Design review of a minibinder against a pyridoxamine 5'-phosphate oxidase family protein

The starting design was a 76-residue minibinder with two helices and a C-terminal tail, modelled against a pyridoxamine 5'-phosphate oxidase family protein from Pseudostreptobacillus hongkongensis.

Target sequence: MKKKESFKKIMREHEIIALSTSYENDPNSRFVNFYYSVDTELIYFATFSDNDKVFELENNNKVSFLTIPKEGVTHVRGKGIAKKSDMSIKVFSNKIAKKVPIYKSVIKTFGEEVFIVYEIDIKDITIIMDIGSLTK

Starting binder: HRGRNRILTRPQAIEEARPMREEVERLLNRALDLQARVAAGPTPDLERQFEETKRALKAALFEVDPEGNIYADKFF

Predicted structure:
Amino acid sequence: MKKKESFKKIMREHEIIALSTSYENDPNSRFVNFYYSVDTELIYFATFSDNDKVFELENNNKVSFLTIPKEGVTHVRGKGIAKKSDMSIKVFSNKIAKKVPIYKSVIKTFGEEVFIVYEIDIKDITIIMDIGSLTK
Amino acid sequence: HRGRNRILTRPQAIEEARPMREEVERLLNRALDLQARVAAGPTPDLERQFEETKRALKAALFEVDPEGNIYADKFF
Repeated sequence: MKKKESFKKIMREHEIIALSTSYENDPNSRFVNFYYSVDTELIYFATFSDNDKVFELENNNKVSFLTIPKEGVTHVRGKGIAKKSDMSIKVFSNKIAKKVPIYKSVIKTFGEEVFIVYEIDIKDITIIMDIGSLTK
Repeated sequence: HRGRNRILTRPQAIEEARPMREEVERLLNRALDLQARVAAGPTPDLERQFEETKRALKAALFEVDPEGNIYADKFF
């Protein structure tokens, strides 16, 4: 399987990334739900506008990420540049609806204005494959 | 600042997270109901109940994840 096809498969199937940010050399990490667009080649995620990561990303837009495998160890890790996206929270919620069914209802309840969508411009990646699965 | 976490099997973690997921779902359903009722006929009491329920729902979401990320069905 070509690297590009393995990458797309992982990004389609995985639902969560561990996202790392930093501010003044102080690193922070958390899980976020994400959508990867093959058309734009960007990773999208959303957050409440009052979350600490919003302030952190305004001050340092360099991030790293790891997709979280559902089984085994197969995943993608990478680095990128995060910025606020032109994608609306409504469009984002439609993209992740299969992965996170509750998401649309949460946005409806709180209102679209309290959420920010970010996009990650991917600068490099590493694909980790499950060796045990390959040798059986 | 939290106490030490117990190491749990996946089935044990799912069962222990069930009350938290159920509370989020209960509060969300109540919030959606109150939102519809406020839209149909706002009163100060209905608006207060809706705002209180939204605060409780946000707190319940943050109890699942202190960063306020929205998860469904992925609690381990």

The binder's first helix rested Leu28 on target Ile102, Ser105 and Val106. Its second helix gathered Lys54, Leu57, Lys58 and Leu61 around target Phe110, while tail residues Asn69 to Tyr71 lay on the target strands bearing Ile16 and Phe31 to Asn33.

Nothing here was measured: every structure was predicted, and every outcome was inferred from those predictions. Each step made replacements in the binder and was compared with the baseline, the best design up to that point.

Step 1. Ala31→Ser + Lys58→His. Ala31 grazed target Thr109, while Lys58 lay against target Phe48 and Phe110 and formed a salt bridge with Asp50. Computed binding went down, and the variant could not be placed reliably. Histidine is shorter than lysine and mostly uncharged, so it may have failed to sustain the bridge, although the serine could also have contributed.

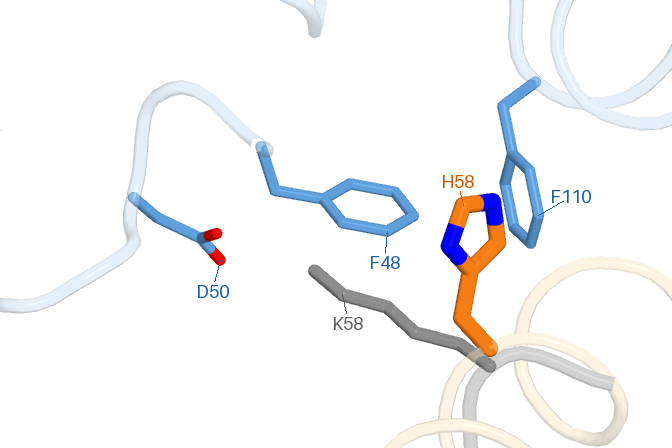
Lys58→His overlaid on the earlier pose near target Phe48, Asp50 and Phe110, with the old side chain gray, the new one orange and target residues blue. Each close-up shows one of several predicted models, with close polar atoms joined by dashes; a bond that most other predictions lack is treated as absent in the text.

Step 2. Lys54→Asn + Asp65→Glu. In the second helix, Lys54 leaned on target Thr109 and Phe110, and Asp65 brushed target Phe31. Computed binding went up, making this the baseline. Asn54 stayed against Phe110 and hydrogen-bonded to Thr109, including its backbone, while Glu65 had no stable partner. The pose shifted, removing the packing of binder Leu61, Phe62 and Glu67 on target Phe110, Phe48 and Arg30, respectively. The short amide plausibly suited the polar groups of Thr109, but it was not tested alone.

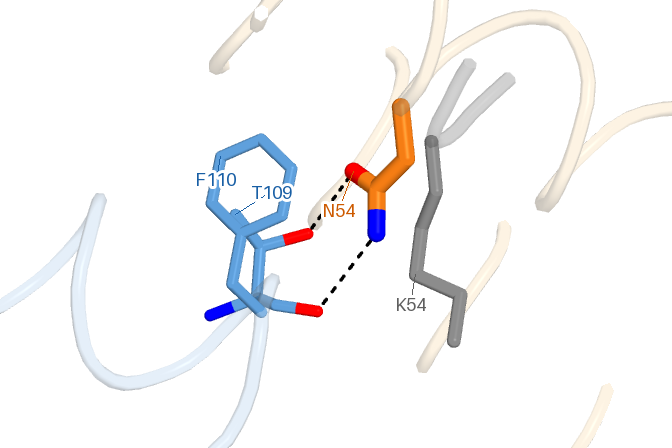
Lys54→Asn beside target Thr109 and Phe110.

Step 3. Lys58→Arg + Glu65→Gln. Lys58 still spanned target Phe48, Phe110 and Asp50, whereas Glu65 made no lasting contact. Computed binding went down sharply, with no dependable pose. Arginine preserves the charge, so its broader tip or the loss of the glutamate's charge may have mattered.

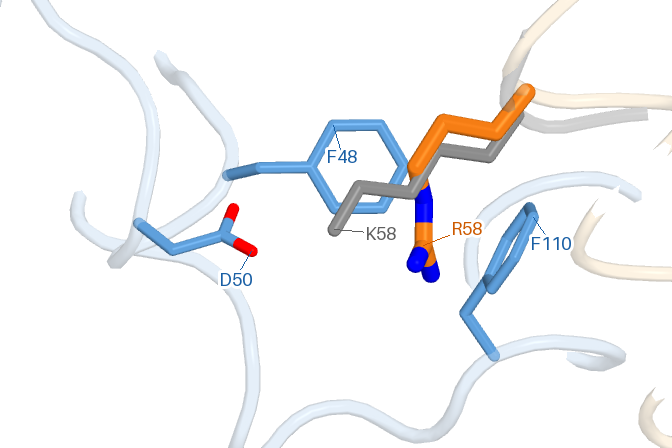
Lys58→Arg overlaid on the earlier pose, with target Phe48, Asp50 and Phe110.

Step 4. Gln35→Lys + Phe76→Leu. Gln35, in the first helix, hydrogen-bonded to the backbone of target Lys108, and the terminal Phe76 had no regular partner. The pair sent computed binding down. Lys35 kept the bond, Leu76 remained unengaged, and a shift in pose brought binder Leu32 onto target Thr109. Placing one lysine beside another may have cost some charge repulsion.

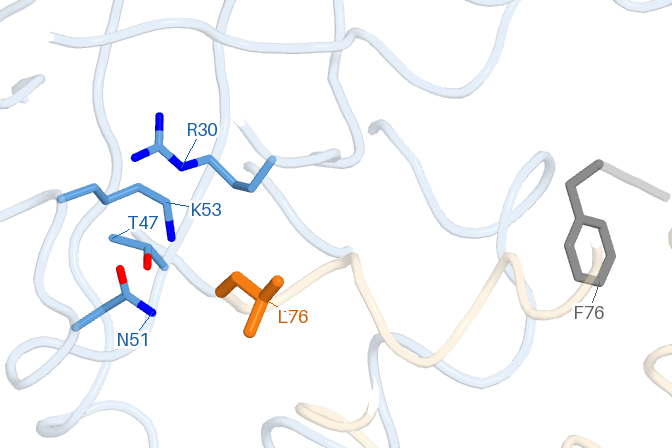
Phe76→Leu near target Arg30, Thr47, Asn51 and Lys53, with the old binder laid onto the new pose.

Step 5. Leu32→Phe + Phe76→Tyr. Leu32 rested on target Lys108 from the first helix, and Phe76 had no settled contact. Computed binding went down by a large margin, and the binder's position became uncertain. A rigid ring may have fitted poorly against the lysine, though the terminal replacement could share the blame.

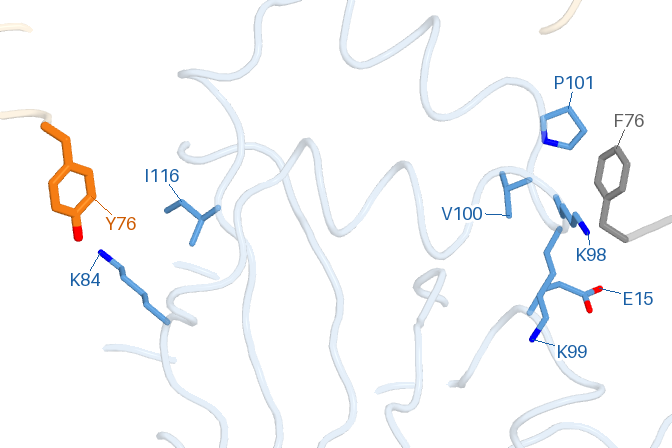
Phe76→Tyr overlaid on the earlier pose, near target Glu15, Lys98, Lys99 and Val100.

Step 6. Val24→Phe + Phe62→Asn. Val24 in the first helix just reached target Ile102, and Phe62 in the second skimmed target Asn51. Computed binding went down. Phe24 packed on Ile102, Asn62 held no contact, and the shifted pose put binder Leu61 against target Phe48 and Phe110. The added packing did not explain the decline.

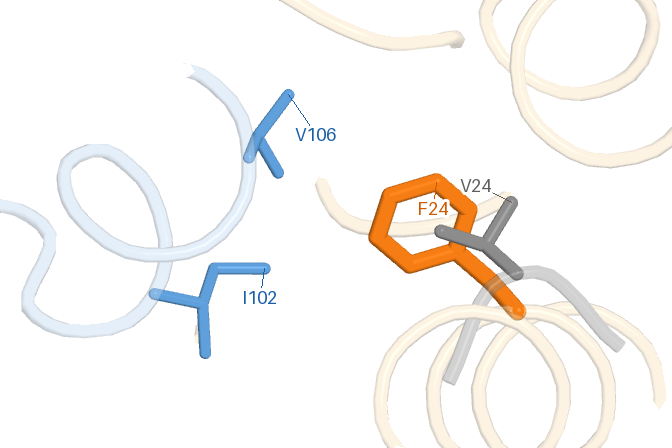
Val24→Phe with target Ile102 and Val106.

Step 7. Leu28→Thr + Phe76→Leu. Leu28 covered Ile102, Ser105 and Val106 on the target helix, while Phe76 had no fixed partner. Computed binding went down steeply, leaving no trustworthy pose. Threonine is smaller, more polar and less suited to a helix, so it probably covered this largely hydrophobic patch poorly, although its effect was not isolated.

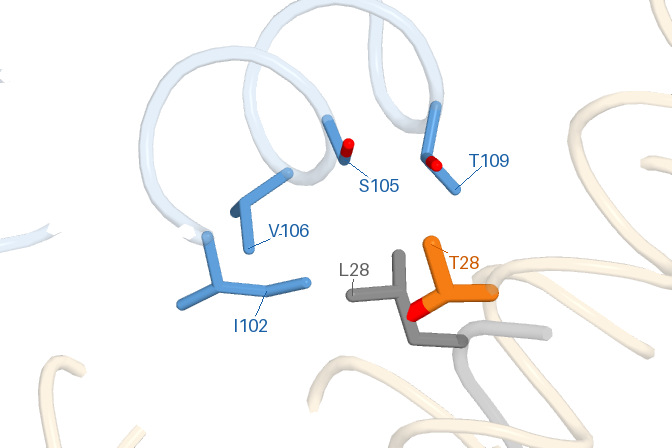
Leu28→Thr facing target Ile102, Ser105, Val106 and Thr109.

Step 8. Leu57→Phe + Phe76→Tyr. Leu57 sat against target Phe110, and Phe76 lacked a consistent contact. Computed binding went far down, and no clear placement emerged. The larger ring may have crowded Phe110, but Tyr76 was also present in step 5 and could have contributed to both results.

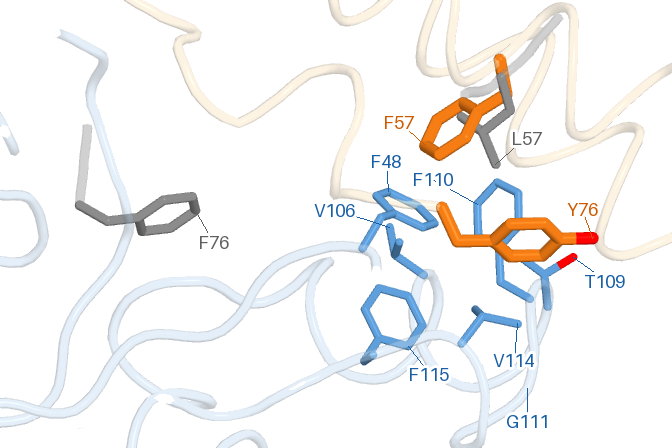
Leu57→Phe + Phe76→Tyr overlaid on the earlier pose, with target Phe48, Val106, Phe110 and Phe115.

Step 9. Val24→Phe + Gly68→Lys. Val24 lightly touched target Ile102, and Gly68 in the tail had no steady partner. Computed binding went down. Phe24 again packed on Ile102 and Lys68 found nothing to hold. Binder Leu61 and Phe62 gained target Phe48, and binder Phe75 gained Asn33. With step 6, this suggested that extra bulk at position 24 was unhelpful, for reasons the contacts did not reveal.

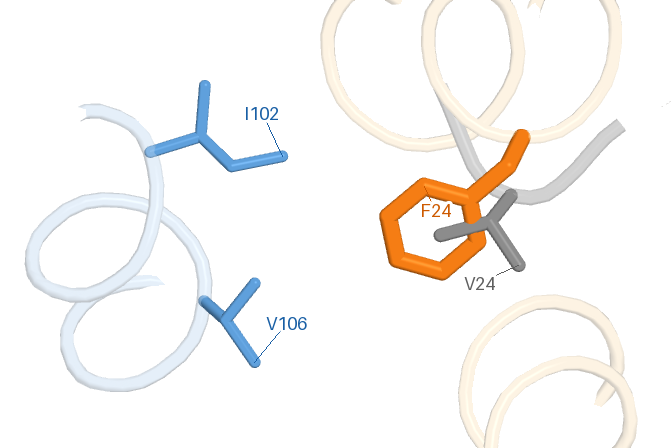
Val24→Phe next to target Ile102 and Val106.

Step 10. Ala31→Tyr + Phe76→Leu. Ala31 made glancing contact with target Thr109, and Phe76 had no stable contact. Here computed binding went down. Tyr31 packed on target Thr109 and Phe110 and Leu76 stayed free, but the binder adopted a different pose. The ring may have been too large for the original arrangement.

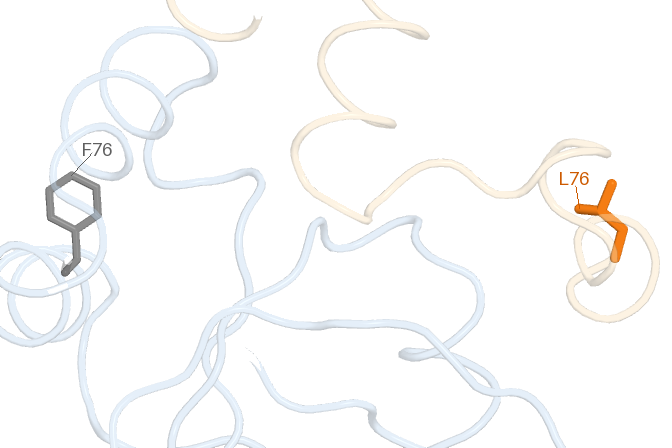
Phe76→Leu with the old binder laid onto the new pose and no target residue close enough to draw.

Step 11. Phe50→Gln + Glu65→Tyr. In the second helix, Phe50 brushed target Thr109 and Glu65 was unpaired. The result was that computed binding went down. Gln50 made no lasting contact, Tyr65 reached target Ile102, and binder Asn54 lost both hydrogen bonds to Thr109. Those bonds may have been worth more than the new packing.

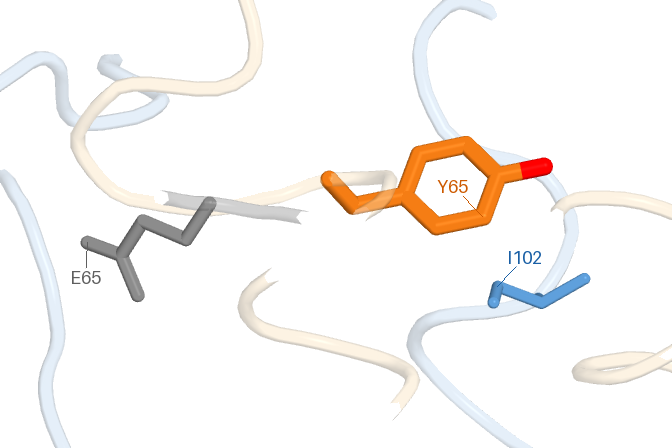
Glu65→Tyr near target Ile102, with the old binder laid onto the new pose.

Step 12. Gln12→Glu + Lys74→Phe. Gln12 in the first helix had no steady contact, and Lys74 in the tail grazed target Glu15. Computed binding went up greatly, and this became the baseline. Glu12 stayed unengaged, while Phe74 packed on target Ile102. Binder Ala31 and Leu32 gained target Thr109 and Leu61 gained Phe48, although Asn54 kept only its bond to the Thr109 backbone. Binder Glu65, Phe75 and Phe76 were now engaged too. A ring against the hydrophobic Ile102 may have helped seat the tail, but the two replacements were never separated.

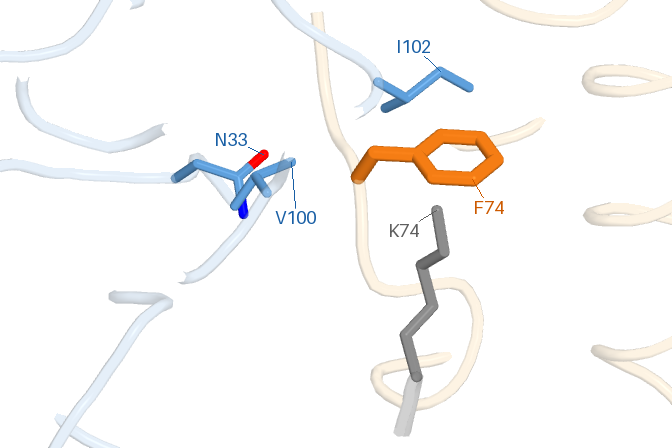
Lys74→Phe near target Asn33, Val100 and Ile102, with the old binder laid onto the new pose.

Step 13. Glu65→Gln + Phe75→Tyr. Glu65 now lay on target Arg30, hydrogen-bonded to Asn51 and formed a salt bridge with Lys53. Phe75 packed on target Ile16, Phe31 and Val32, and its backbone bonded to Asn33 and Tyr103. Computed binding went down heavily. Gln65 lost all its partners, and Tyr75 kept the packing without the backbone bonds. A neutral amide probably could not replace an acid between two basic residues, and the added hydroxyl may have disturbed the tail.

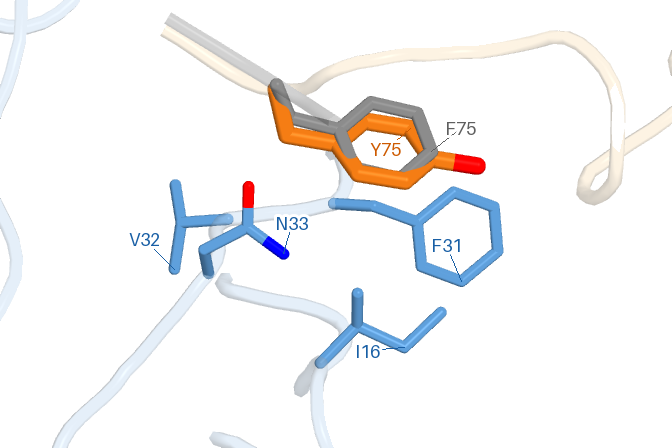
Phe75→Tyr against target Ile16, Phe31, Val32 and Asn33.

Step 14. Gln35→Leu + Phe75→Gln. Gln35 lay along target Lys108 and bonded to its backbone, while Phe75 covered target Ile16, Phe31 and Val32. Computed binding went down a long way. Leu35 kept the packing but could not form the bond. Gln75 lost Ile16 and the bond to Tyr103, and binder Asp73 lost its backbone bond to target Asn33. Each replacement seemed mismatched: one was nonpolar beside a hydrogen-bond partner, the other polar on a hydrophobic patch.

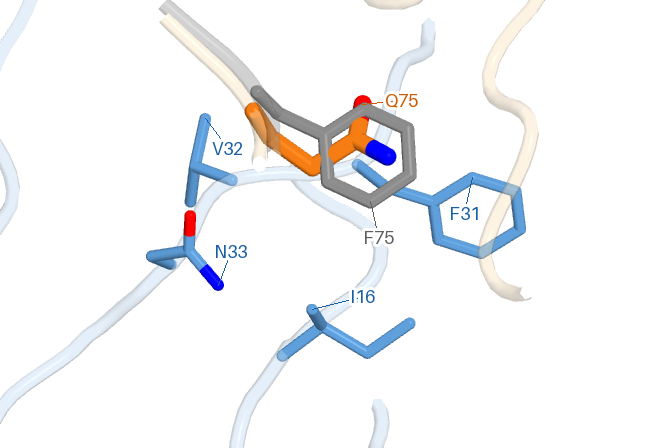
Phe75→Gln with target Ile16, Phe31, Val32 and Asn33.

Step 15. Leu32→Thr + Lys58→Arg. Leu32 packed on target Lys108 and Thr109, and Lys58 lay across target Phe48 and Phe110 while pairing with Asp50. Computed binding went down severely, with no reliable pose. Threonine may have been too short to replace the leucine, though arginine had also accompanied the large drop in step 3.

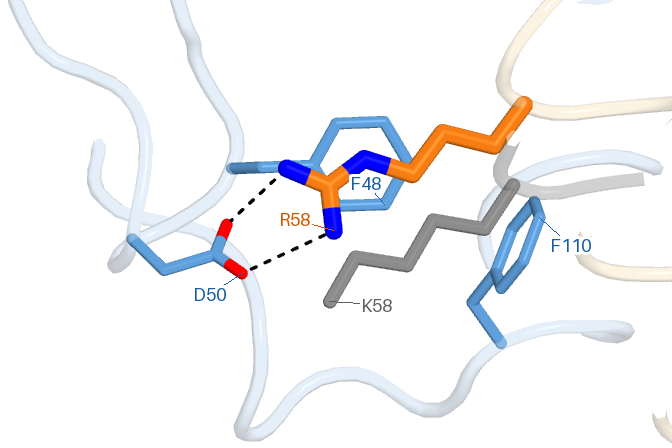
Lys58→Arg beside target Phe48, Asp50 and Phe110.

Step 16. Phe50→Asn + Phe76→Trp. Phe50 only skimmed target Thr109. Phe76 nestled among target Phe48, Tyr103, Val106 and Phe115, with its backbone bonded to Thr47 and Phe48. Computed binding went far down, and the model could not settle on a pose. Tryptophan may have overfilled this pocket, and asparagine may have weakened the second helix.

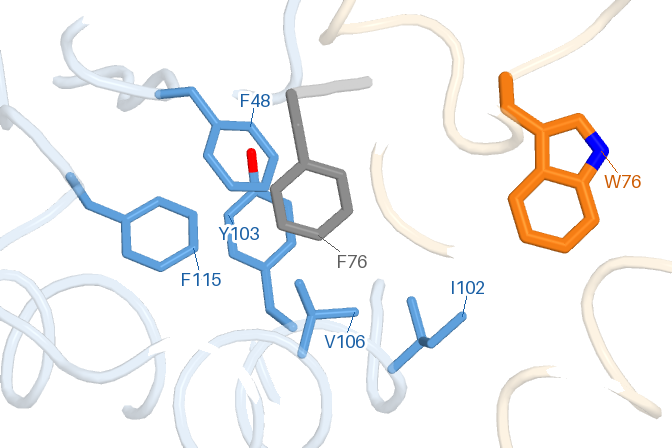
Phe76→Trp overlaid on the earlier pose, among target Phe48, Ile102, Tyr103, Val106 and Phe115.

Step 17. Asn69→Gly + Phe76→Tyr. Asn69 in the tail brushed target Phe31, and Phe76 occupied the aromatic pocket. Computed binding went down sharply. Neither new residue held a contact, the pose shifted, and binder Leu61 lost target Phe48 while Phe62 and Glu65 lost Asn51. The pocket may have disfavored a hydroxyl, or glycine may have loosened the tail.

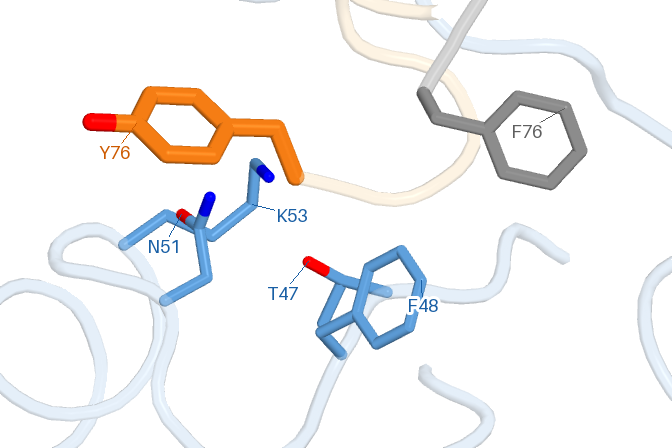
Phe76→Tyr near target Thr47, Phe48, Asn51 and Lys53, with the old binder laid onto the new pose.

Step 18. Asp73→Gly + Phe75→Tyr. Both tail residues bonded to target Asn33 through their backbones, and Phe75 also engaged target Ile16, Phe31, Val32 and Tyr103. Computed binding went down substantially. Both new residues kept these contacts, so the local picture offered no explanation. Elsewhere, binder Leu61 traded target Phe48 for Phe110, Phe62 lost Asn51, and Glu67 took over target Arg30 from Glu65. A more flexible tail may have unsettled the second helix.

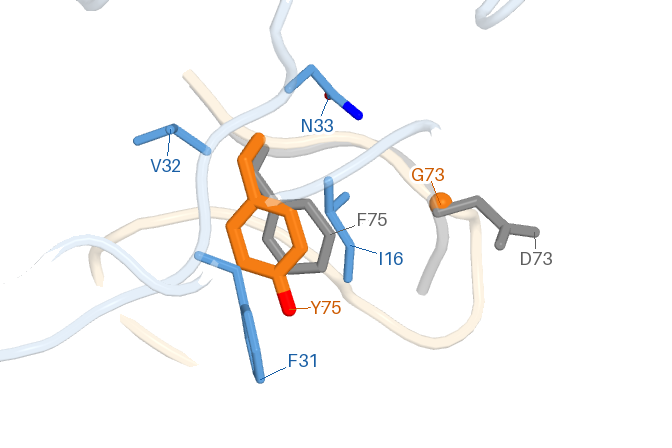
Asp73→Gly + Phe75→Tyr with target Ile16, Phe31, Val32 and Asn33.

Step 19. Lys58→Arg + Glu65→Gln. Lys58 engaged target Phe48, Phe110 and Asp50, and Glu65 engaged target Arg30, Asn51 and Lys53. On this baseline, computed binding also went far down. Arg58 kept the lysine's contacts but Gln65 kept none, and binder Ala31, Leu61 and Phe62 each lost a contact despite gains elsewhere. As in step 13, the missing negative charge was a likely cause, although that would not readily explain step 3, where Glu65 was unpaired.

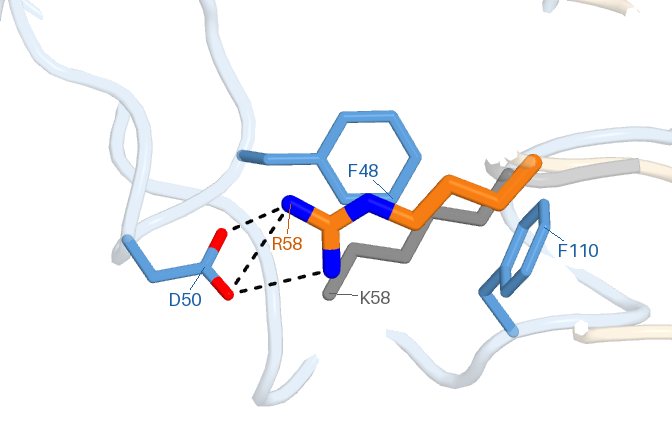
Lys58→Arg against target Phe48, Asp50 and Phe110.

The best design came from step 12 and carried Gln12→Glu + Lys54→Asn + Asp65→Glu + Lys74→Phe. Its computed binding was far above that of the start, and its interface was predicted with confidence.

Final binder: HRGRNRILTRPEAIEEARPMREEVERLLNRALDLQARVAAGPTPDLERQFEETNRALKAALFEVEPEGNIYADFFF

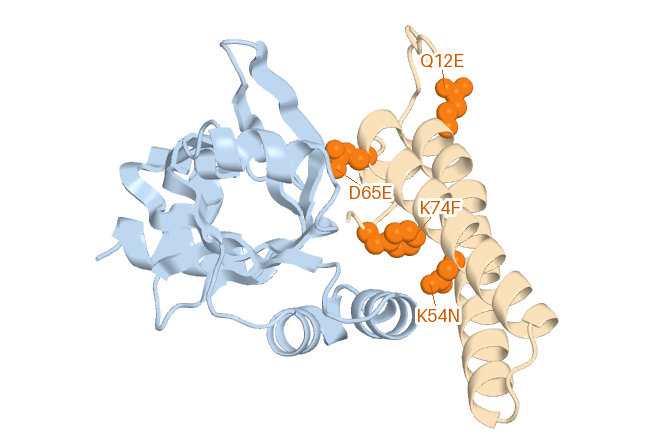
The whole final complex, with the target pale blue, the binder pale orange and side chains that differ from the start as orange spheres.

Because replacements came in pairs, the preferences at single positions remained inferences. On the binder's helices, the predictions favored leucines at 28, 32, 57 and 61 and a small residue at 31, covering target Ile102 to Phe110 and Phe48. They favored amides at 35 and 54 for the backbone of target Lys108 and Thr109, lysine at 58 for target Asp50, and glutamate at 65 for target Arg30, Asn51 and Lys53.

In the tail, the predictions favored three phenylalanines: Phe74 on target Ile102, Phe75 on target Ile16, Phe31 and Val32, and Phe76 in the pocket of target Phe48, Tyr103, Val106 and Phe115, held by backbone bonds to the target strands. They weighed against variants with added bulk at 24, 31, 32 or 57, threonine in place of the interface leucines, arginine at 58, a neutral residue at 65, glycine at 69 or 73, or polar or larger side chains at 75 and 76.